Interviewer: The starting design is an 87-residue minibinder against a bacterial type II toxin-antitoxin system toxin of the RelE/ParE family.

Binder: MSEIQKKVIKAIKIIVKTTEFWKTEIFPDDKNRELIERLIRFIKKIEKKLKSKGGKMSPEELEEIVKKAKKRRKKLIKKLRKYLEKE

Target: MKPLRFVGSSLDDLRSMPATVRHALGIELMTVQYGGEPRDFKPMKAVGADAYEIRYRDIHGAFRVIYVARLADAVYVLHAFQKKTQKTPKSDIDLAARRYKSIGE

The predicted pose of the binder on its target:
């Protein structure tokens, strides 16, 4: 089991989400810390080779958390956001990719 | 202190630290806090027992303690998911 580390504003972004969304995404992050798989996730190769995106939707909309779990020291949370289009916006991908490159410094 | 005792204490400390994070950052405002606090109290009792009696425990007993802590944490996740399904 590994600790969580939040890169940039990702913790504040998660904390600002509606409570039910924050709880749901938090439970999925807990699962990742144990070495399990989220209920709904996909690879995010544009961000990095071992990056993934947790997917969650409820009455508030579609929400995403981009993370890296393969590193030995921690599960890194790169970006938490609300998805307002069918595709993850390029700006969110680019932000997560920049944060991906910053881990390990 | 033995090598296995050191590893077990480290594992228990990580579980405490991550569970405290969940209480403060993920569930700061609500009814699930009591479930999380119960887990923290249970694991802290284990940590205290390890510090006082860990040298008298067999490697098998030490490993079983970590297994119990992990199992209790898994039960917490199931309860939290069940709570979310009601909202």
């Amino acid at each position: 089991m590994k600790p969580l580390r939040f890169v940039g504003s990702s913790l504040d972004d998660l904390r600002s989400m509606p409570a039910t969304v924050r709880h749901a995404l938090g439970i999925e992050l807990m699962t990742v810390q144990y070495g399990g798989e989220p209920r709904d996730f996909k690879p995010m190769k544009a961000v990095g080779a071992d990056a993934y995106e947790i997917r969650y939707r409820d009455i508030h909309g579609a929400f995403r958390v981009i993370y890296v779990a393969r590193l030995a020291d921690a599960v890194y949370v790169l970006h938490a956001f609300q998805k307002k289009t069918q595709k993850t916006p390029k700006s969110d991908i680019d932000l997560a990719a920049r944060r991906y490159k910053s881990i390990g410094e | 202190m033995s090598e296995i005792q050191k590893k077990v204490i480290k594992a228990i400390k990580i579980i405490v630290k991550t569970t405290e994070f969940w209480k403060t950052e993920i569930f700061p405002d609500d009814k699930n806090r009591e479930l999380i606090e119960r887990l923290i109290r249970f694991i802290k009792k284990i940590e205290k027992k390890l510090k006082s009696k860990g040298g008298k425990m067999s490697p098998e007993e030490l490993e079983e303690i970590v297994k119990k802590a992990k199992k209790r944490r898994k039960k917490l996740i199931k309860k939290l998911r069940k709570y979310l399904e009601k909202e």

How does it sit?

Designer: All the structures and outcomes here are computed predictions, not measurements. The binder's first and third helices and a loop gather around one target helix. From helix 1, F21 rests on the target's L4, F6 and L11, W22 meets its M1, M30, Q33 and Y34, E25 pairs with its R15, and I26 lies against its R22 and G26. The loop's F27 covers target H23, I27 and M30. Helix 3 adds R73, I77, L80, R81, L84 and E85.

Interviewer: Taking that as the reference, how does the mutant E25R/I77V fare?

Designer: It ranks worse. In the reference, binder E25 forms a salt bridge with target R15, and I77 touches target M30 and Y34. The mutant has no reliable placement. An arginine facing R15 would plausibly be repelled, but the two edits cannot be separated here.

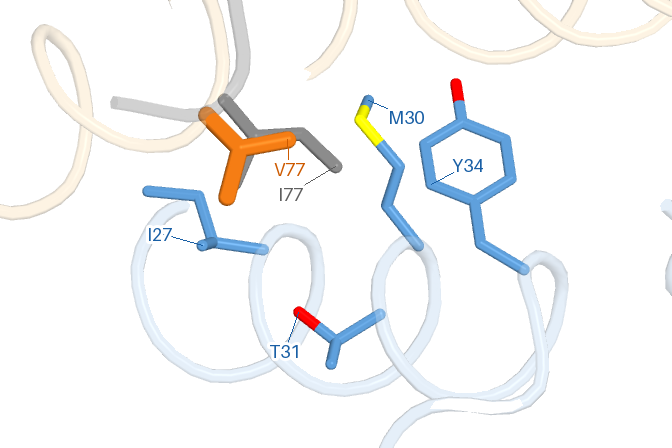
I77V beside target I27, M30, T31 and Y34, with the old side chain gray, the new one orange and target residues blue. Dashes in these pictures mark polar contacts in a single prediction; the text follows the consensus of the predictions, so the two can differ.

Interviewer: What about E87Q, at the binder's tip?

Designer: The ranking is about the same. Glutamate and glutamine both only graze target T20, so this charge seems to matter little. The reference stays.

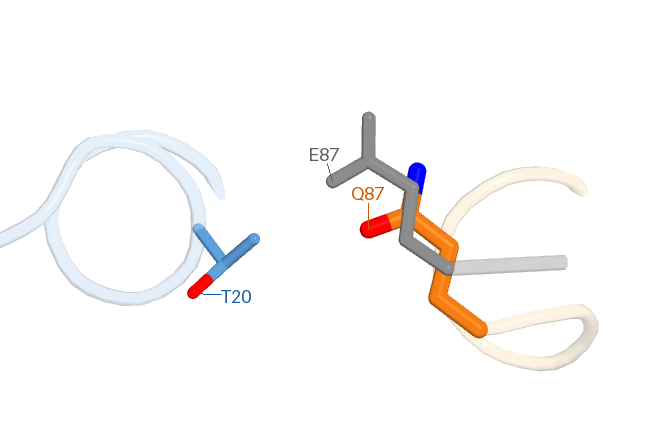
E87Q near target T20.

Interviewer: And R81F, in helix 3?

Designer: That ranks worse. Binder R81 forms a salt bridge with target E28, hydrogen-bonds to T31 and lies against I27 and R39, despite sharing R39's charge. Phenylalanine can make neither polar interaction, which may be why the mutant's pose is uncertain.

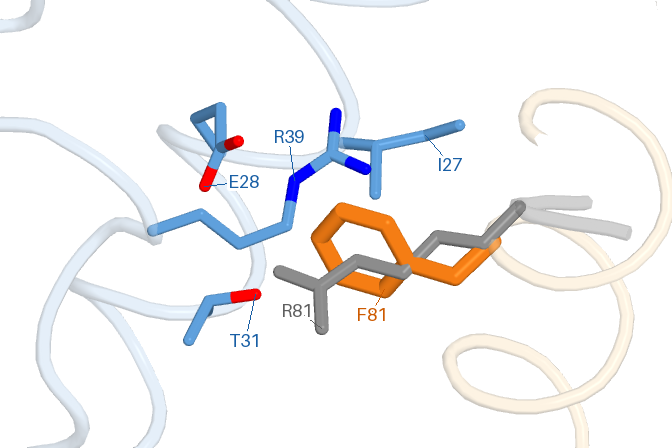
R81F among target I27, E28, T31 and R39.

Interviewer: What if the charge is reversed, with R81E?

Designer: It also ranks worse, again without a trustworthy pose. Glutamate might suit target R39, but it would face the negative E28, which appears to be the more important partner.

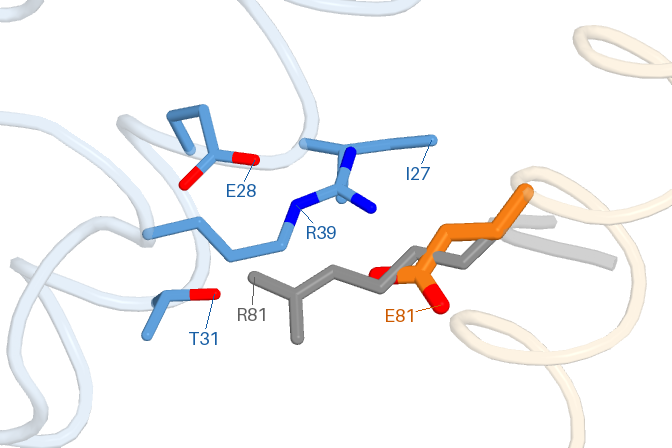
R81E among target I27, E28, T31 and R39.

Interviewer: How does P28S/E85S do?

Designer: It ranks far better and becomes the reference. The binder's loop proline only brushes target R22, while E85 in helix 3 has a salt bridge to target R39. Neither serine holds a steady contact. Elsewhere, binder W22 gains packing against target L4, G26 and L29, and I26 loses its backbone hydrogen bond to target H23. Removing proline may let the end of helix 1 settle differently, but neither edit can be credited alone.

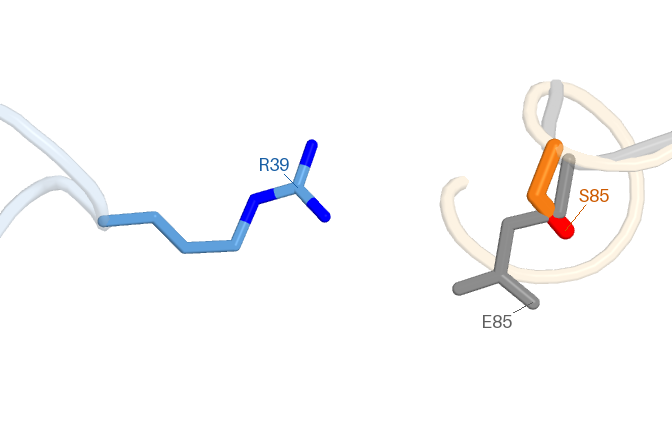
E85S near target R39.

Interviewer: What comes of F27E/D29K, both in the loop?

Designer: This mutant ranks far worse. In the reference, binder F27 covers target H23, G26, I27 and M30, while D29 has a salt bridge to target R22 and a hydrogen bond to H23. The mutant cannot be placed with confidence. Either a charge on that largely hydrophobic patch or a lysine beside R22 could be responsible.

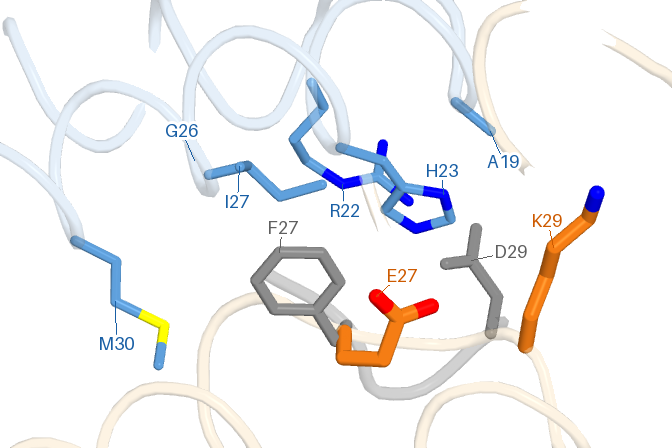
F27E/D29K with target A19, R22, H23, G26, I27 and M30.

Interviewer: And E25D, in helix 1?

Designer: Far worse than the reference. Aspartate still forms the salt bridge with target R15, so the contacts don't explain the drop. Perhaps the shorter side chain reaches its partner only with strain, or suits the helix less well.

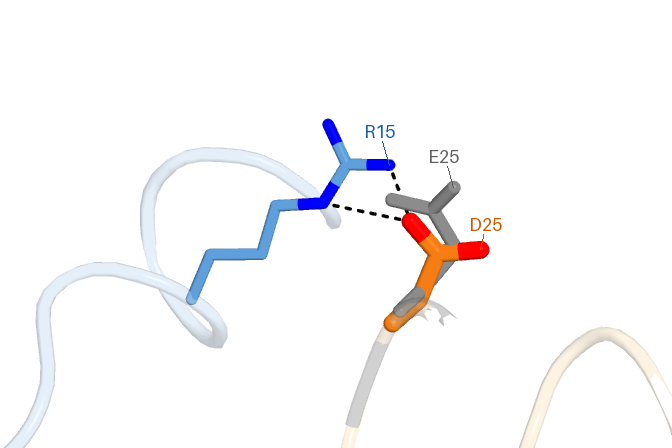
E25D facing target R15.

Interviewer: Where does D29T land?

Designer: It ranks worse. Threonine gives up the salt bridge to target R22 and the hydrogen bond to H23, which it now only skims. Binder I26 regains its backbone hydrogen bond to target H23, but aspartate seems the better fit beside this basic patch.

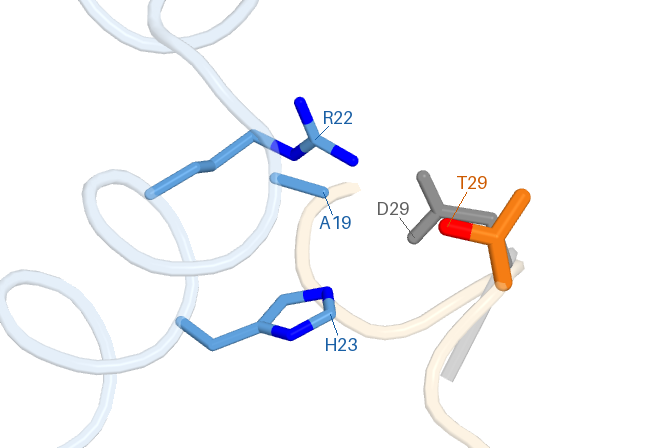
D29T near target A19, R22 and H23.

Interviewer: What does R81N do?

Designer: The mutant ranks worse. Asparagine hardly reaches target I27 and R39 and loses the links to E28 and T31, though binder D30 picks up a hydrogen bond to target H23. Together with the phenylalanine and glutamate mutants, this suggests the position needs arginine's reach and positive charge.

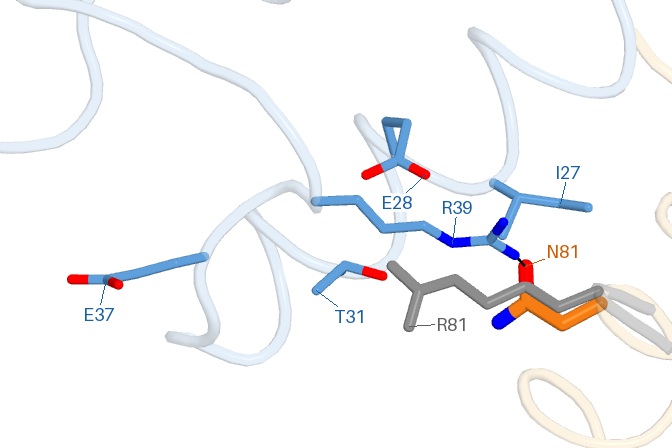
R81N with target I27, E28, T31, E37 and R39.

Interviewer: And R73V, earlier in the same helix?

Designer: This one ranks better and is carried forward. Arginine lies against target M1 and Y34, with no hydrogen bond in the reference. Valine keeps only the Y34 contact, and binder I77 loses its own contact with Y34. The contacts offer no clear explanation, though a compact hydrophobic side chain may suit this spot better than an unpaired charge.

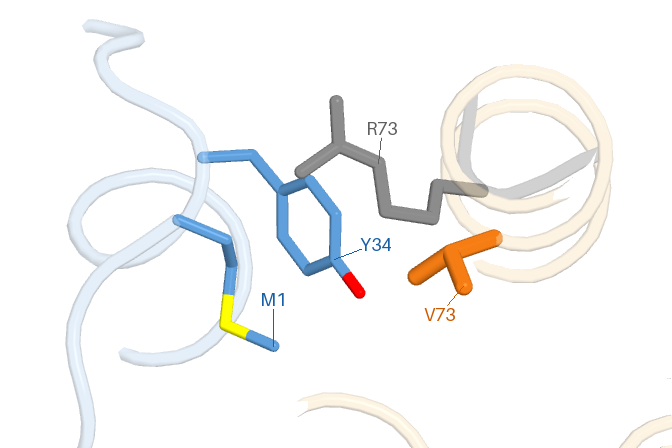
R73V beside target M1 and Y34.

Interviewer: How about I15V/I26R, in helix 1?

Designer: It ranks far worse. Binder I26 nestles against target L14 and R22, with backbone hydrogen bonds to R22 and H23, whereas arginine makes only glancing contact. The neighbouring F27 also comes off target I27 and M30. Binder V15 keeps target M1 and adds Y34, so the damage looks centred on position 26, although the edits aren't isolated.

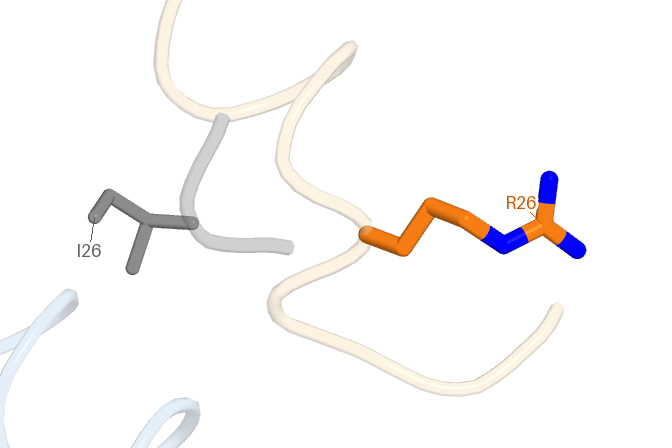
I26R, with the old binder laid onto the new pose and no target residue close enough to draw.

Interviewer: What happens with W22M?

Designer: It ranks about level, so the reference keeps tryptophan. Binder W22 touches target M30 and hydrogen-bonds to Q33, while methionine lies on target G26, I27 and M30. Binder T18 takes up a hydrogen bond to Q33, but I26 loses target L14 and F27 loses target M30. The gains and losses seem to cancel.

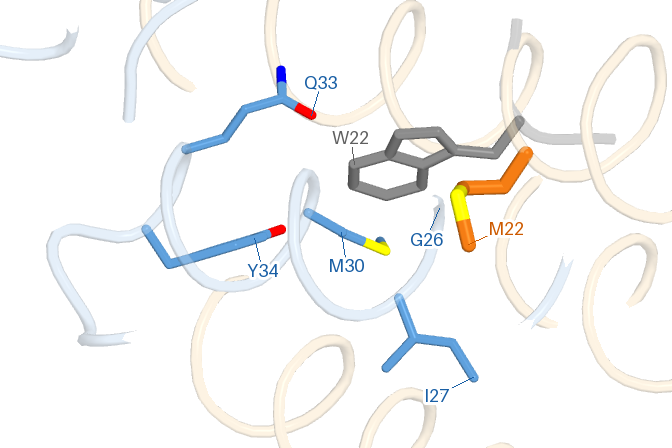
W22M with target G26, I27, M30, Q33 and Y34.

Interviewer: And I15M/I26D?

Designer: That pair ranks worse. Binder M15 touches target M1 as isoleucine does. D26 gains a salt bridge to target R15 and keeps the backbone hydrogen bond to R22, but gives up the packing on L14 and R22. Binder F27 shifts from target I27 and M30 to L14 and R22, and F21 loses target L11. The new charge pair apparently cannot offset the disturbed packing.

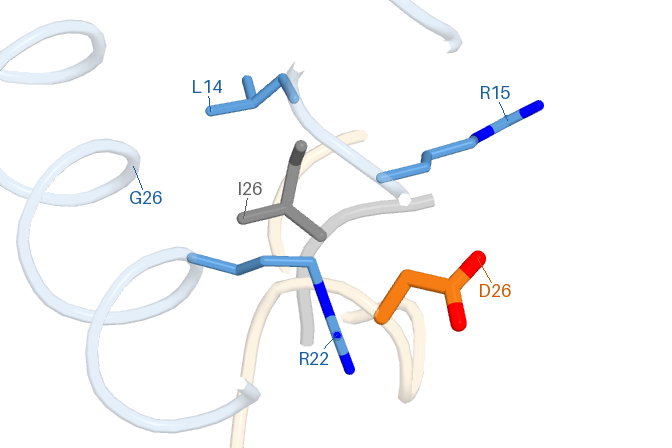
I26D with target L14, R15, R22 and G26.

Interviewer: How does F21W/I26H compare?

Designer: It ranks far worse. Binder W21 retains target L4 and F6 but loses L11, and H26 scarcely meets target R22 and H23. In the loop, F27 loses target M30 and D29 loses its links to target R22 and H23. Either new ring might fit poorly.

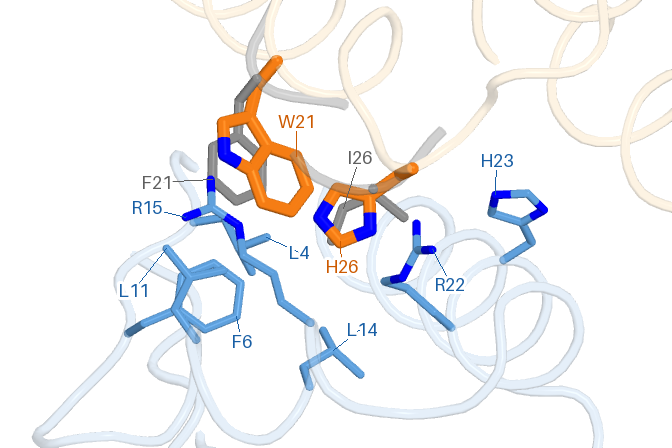
F21W/I26H with target L4, F6, L11, L14, R15, R22 and H23.

Interviewer: What about I26N on its own?

Designer: Worse than the reference. Asparagine stays against target R22 and hydrogen-bonds to its backbone, but leaves L14. Binder F21 loses target L11, and D29 lets go of target R22 and H23. Arginine, aspartate, histidine and asparagine here all lose target L14, which suggests that isoleucine's hydrophobic contact helps seat this region.

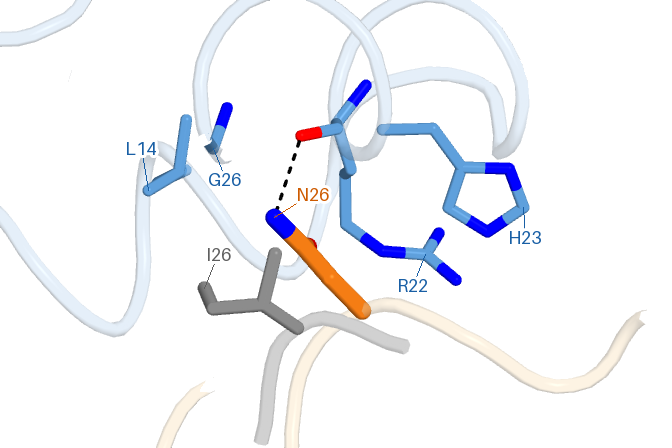
I26N with target L14, R22, H23 and G26.

Interviewer: And L84Q, in helix 3?

Designer: It ranks better and takes over as the reference. Glutamine preserves leucine's packing on target A24 and I27 and adds a hydrogen bond to the backbone of T20. The likely advantage is a side chain long enough to cover the same surface while offering a polar tip.

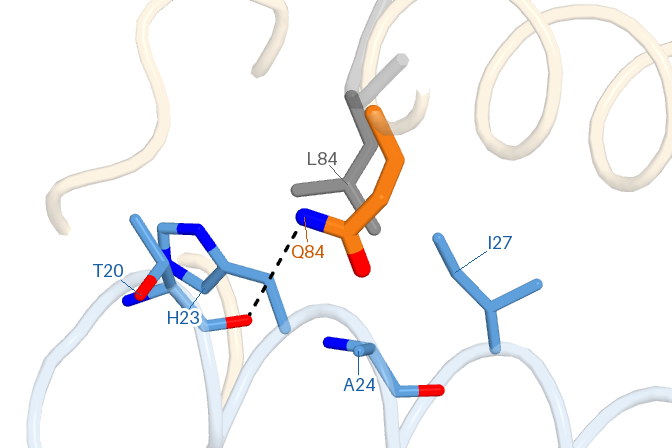
L84Q with target T20, H23, A24 and I27.

Interviewer: What does I15V/D29P give?

Designer: A mutant that ranks far worse. Binder V15 still touches target M1, but P29 loses the salt bridge to target R22 and the hydrogen bond to H23. Binder F27 also slips off target G26, amid other shifts. Proline may constrain the loop unfavorably, though valine could share the blame.

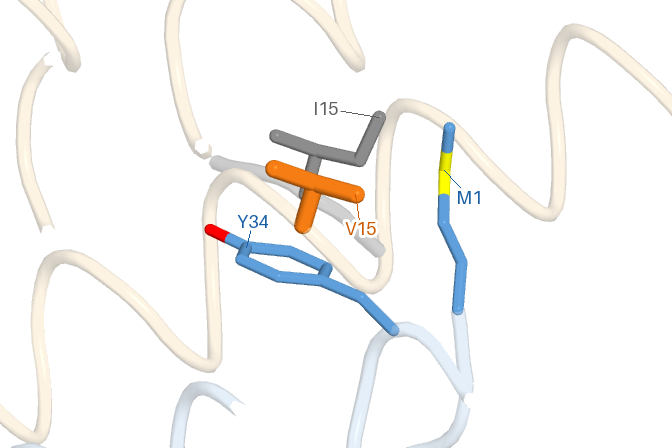
I15V beside target M1 and Y34.

Interviewer: How does I77V/Q84H fare?

Designer: It ranks better and becomes the reference. Binder V77 touches target Y34 as well as M30, where isoleucine meets only M30. H84 keeps glutamine's contacts, including the hydrogen bond to the target's T20 backbone, and adds Y56. Binder T18 gains a hydrogen bond to target Q33, and S28 gains one to target R22 as D29 loses its salt bridge there. Neither edit is isolated, but seeing I77V in an improved mutant points toward E25R as the trouble in their earlier pairing.

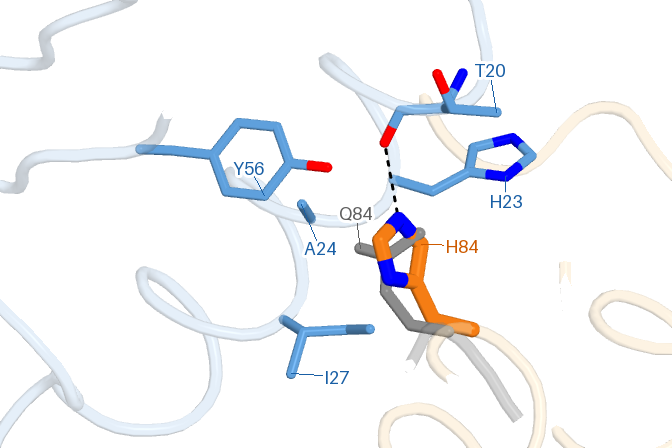
Q84H with target T20, H23, A24, I27 and Y56.

Interviewer: Which design is best overall?

Designer: That one, carrying P28S/R73V/I77V/L84H/E85S. It ranks far better than the start, and its interface is predicted with confidence.

Final binder: MSEIQKKVIKAIKIIVKTTEFWKTEIFSDDKNRELIERLIRFIKKIEKKLKSKGGKMSPEELEEIVKKAKKRVKKLVKKLRKYHSKE

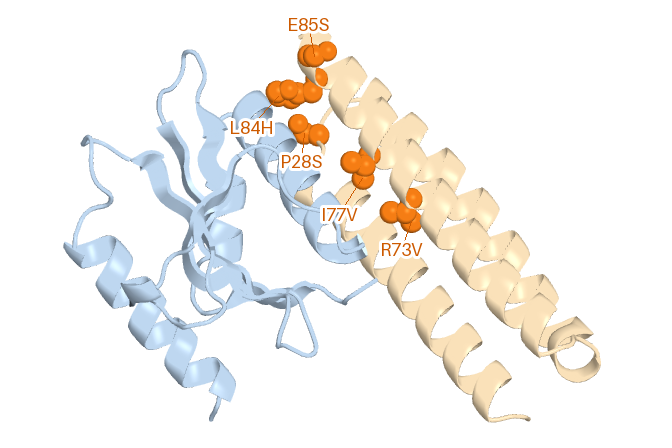
The whole final complex, with the target pale blue, the binder pale orange and side chains that differ from the start as orange spheres.

Interviewer: So what does this target want from a binder?

Designer: The predictions favor a hydrophobic centre: binder F21 on target L4, F6 and L11, I26 on target L14 and R22, and F27, V77 and L80 over the patch around target I27 and M30. Binder position 22 takes a large hydrophobic side chain, either tryptophan or methionine. On the flanks, they favor long charged side chains, with E25 facing target R15 and R81 reaching target E28 and T31.

They also favor a compact valine at binder position 73, and glutamine or histidine at 84 to combine packing with a hydrogen bond to the target's backbone. Serines at 28 and 85 are favored as a pair. Aspartate is preferred at 29, although its salt bridge is absent from the best design. They disfavor shortening E25, replacing R81 and making I26 polar, and, on the evidence of paired edits only, a charge at 27, a positive charge at 25, or lysine or proline at 29.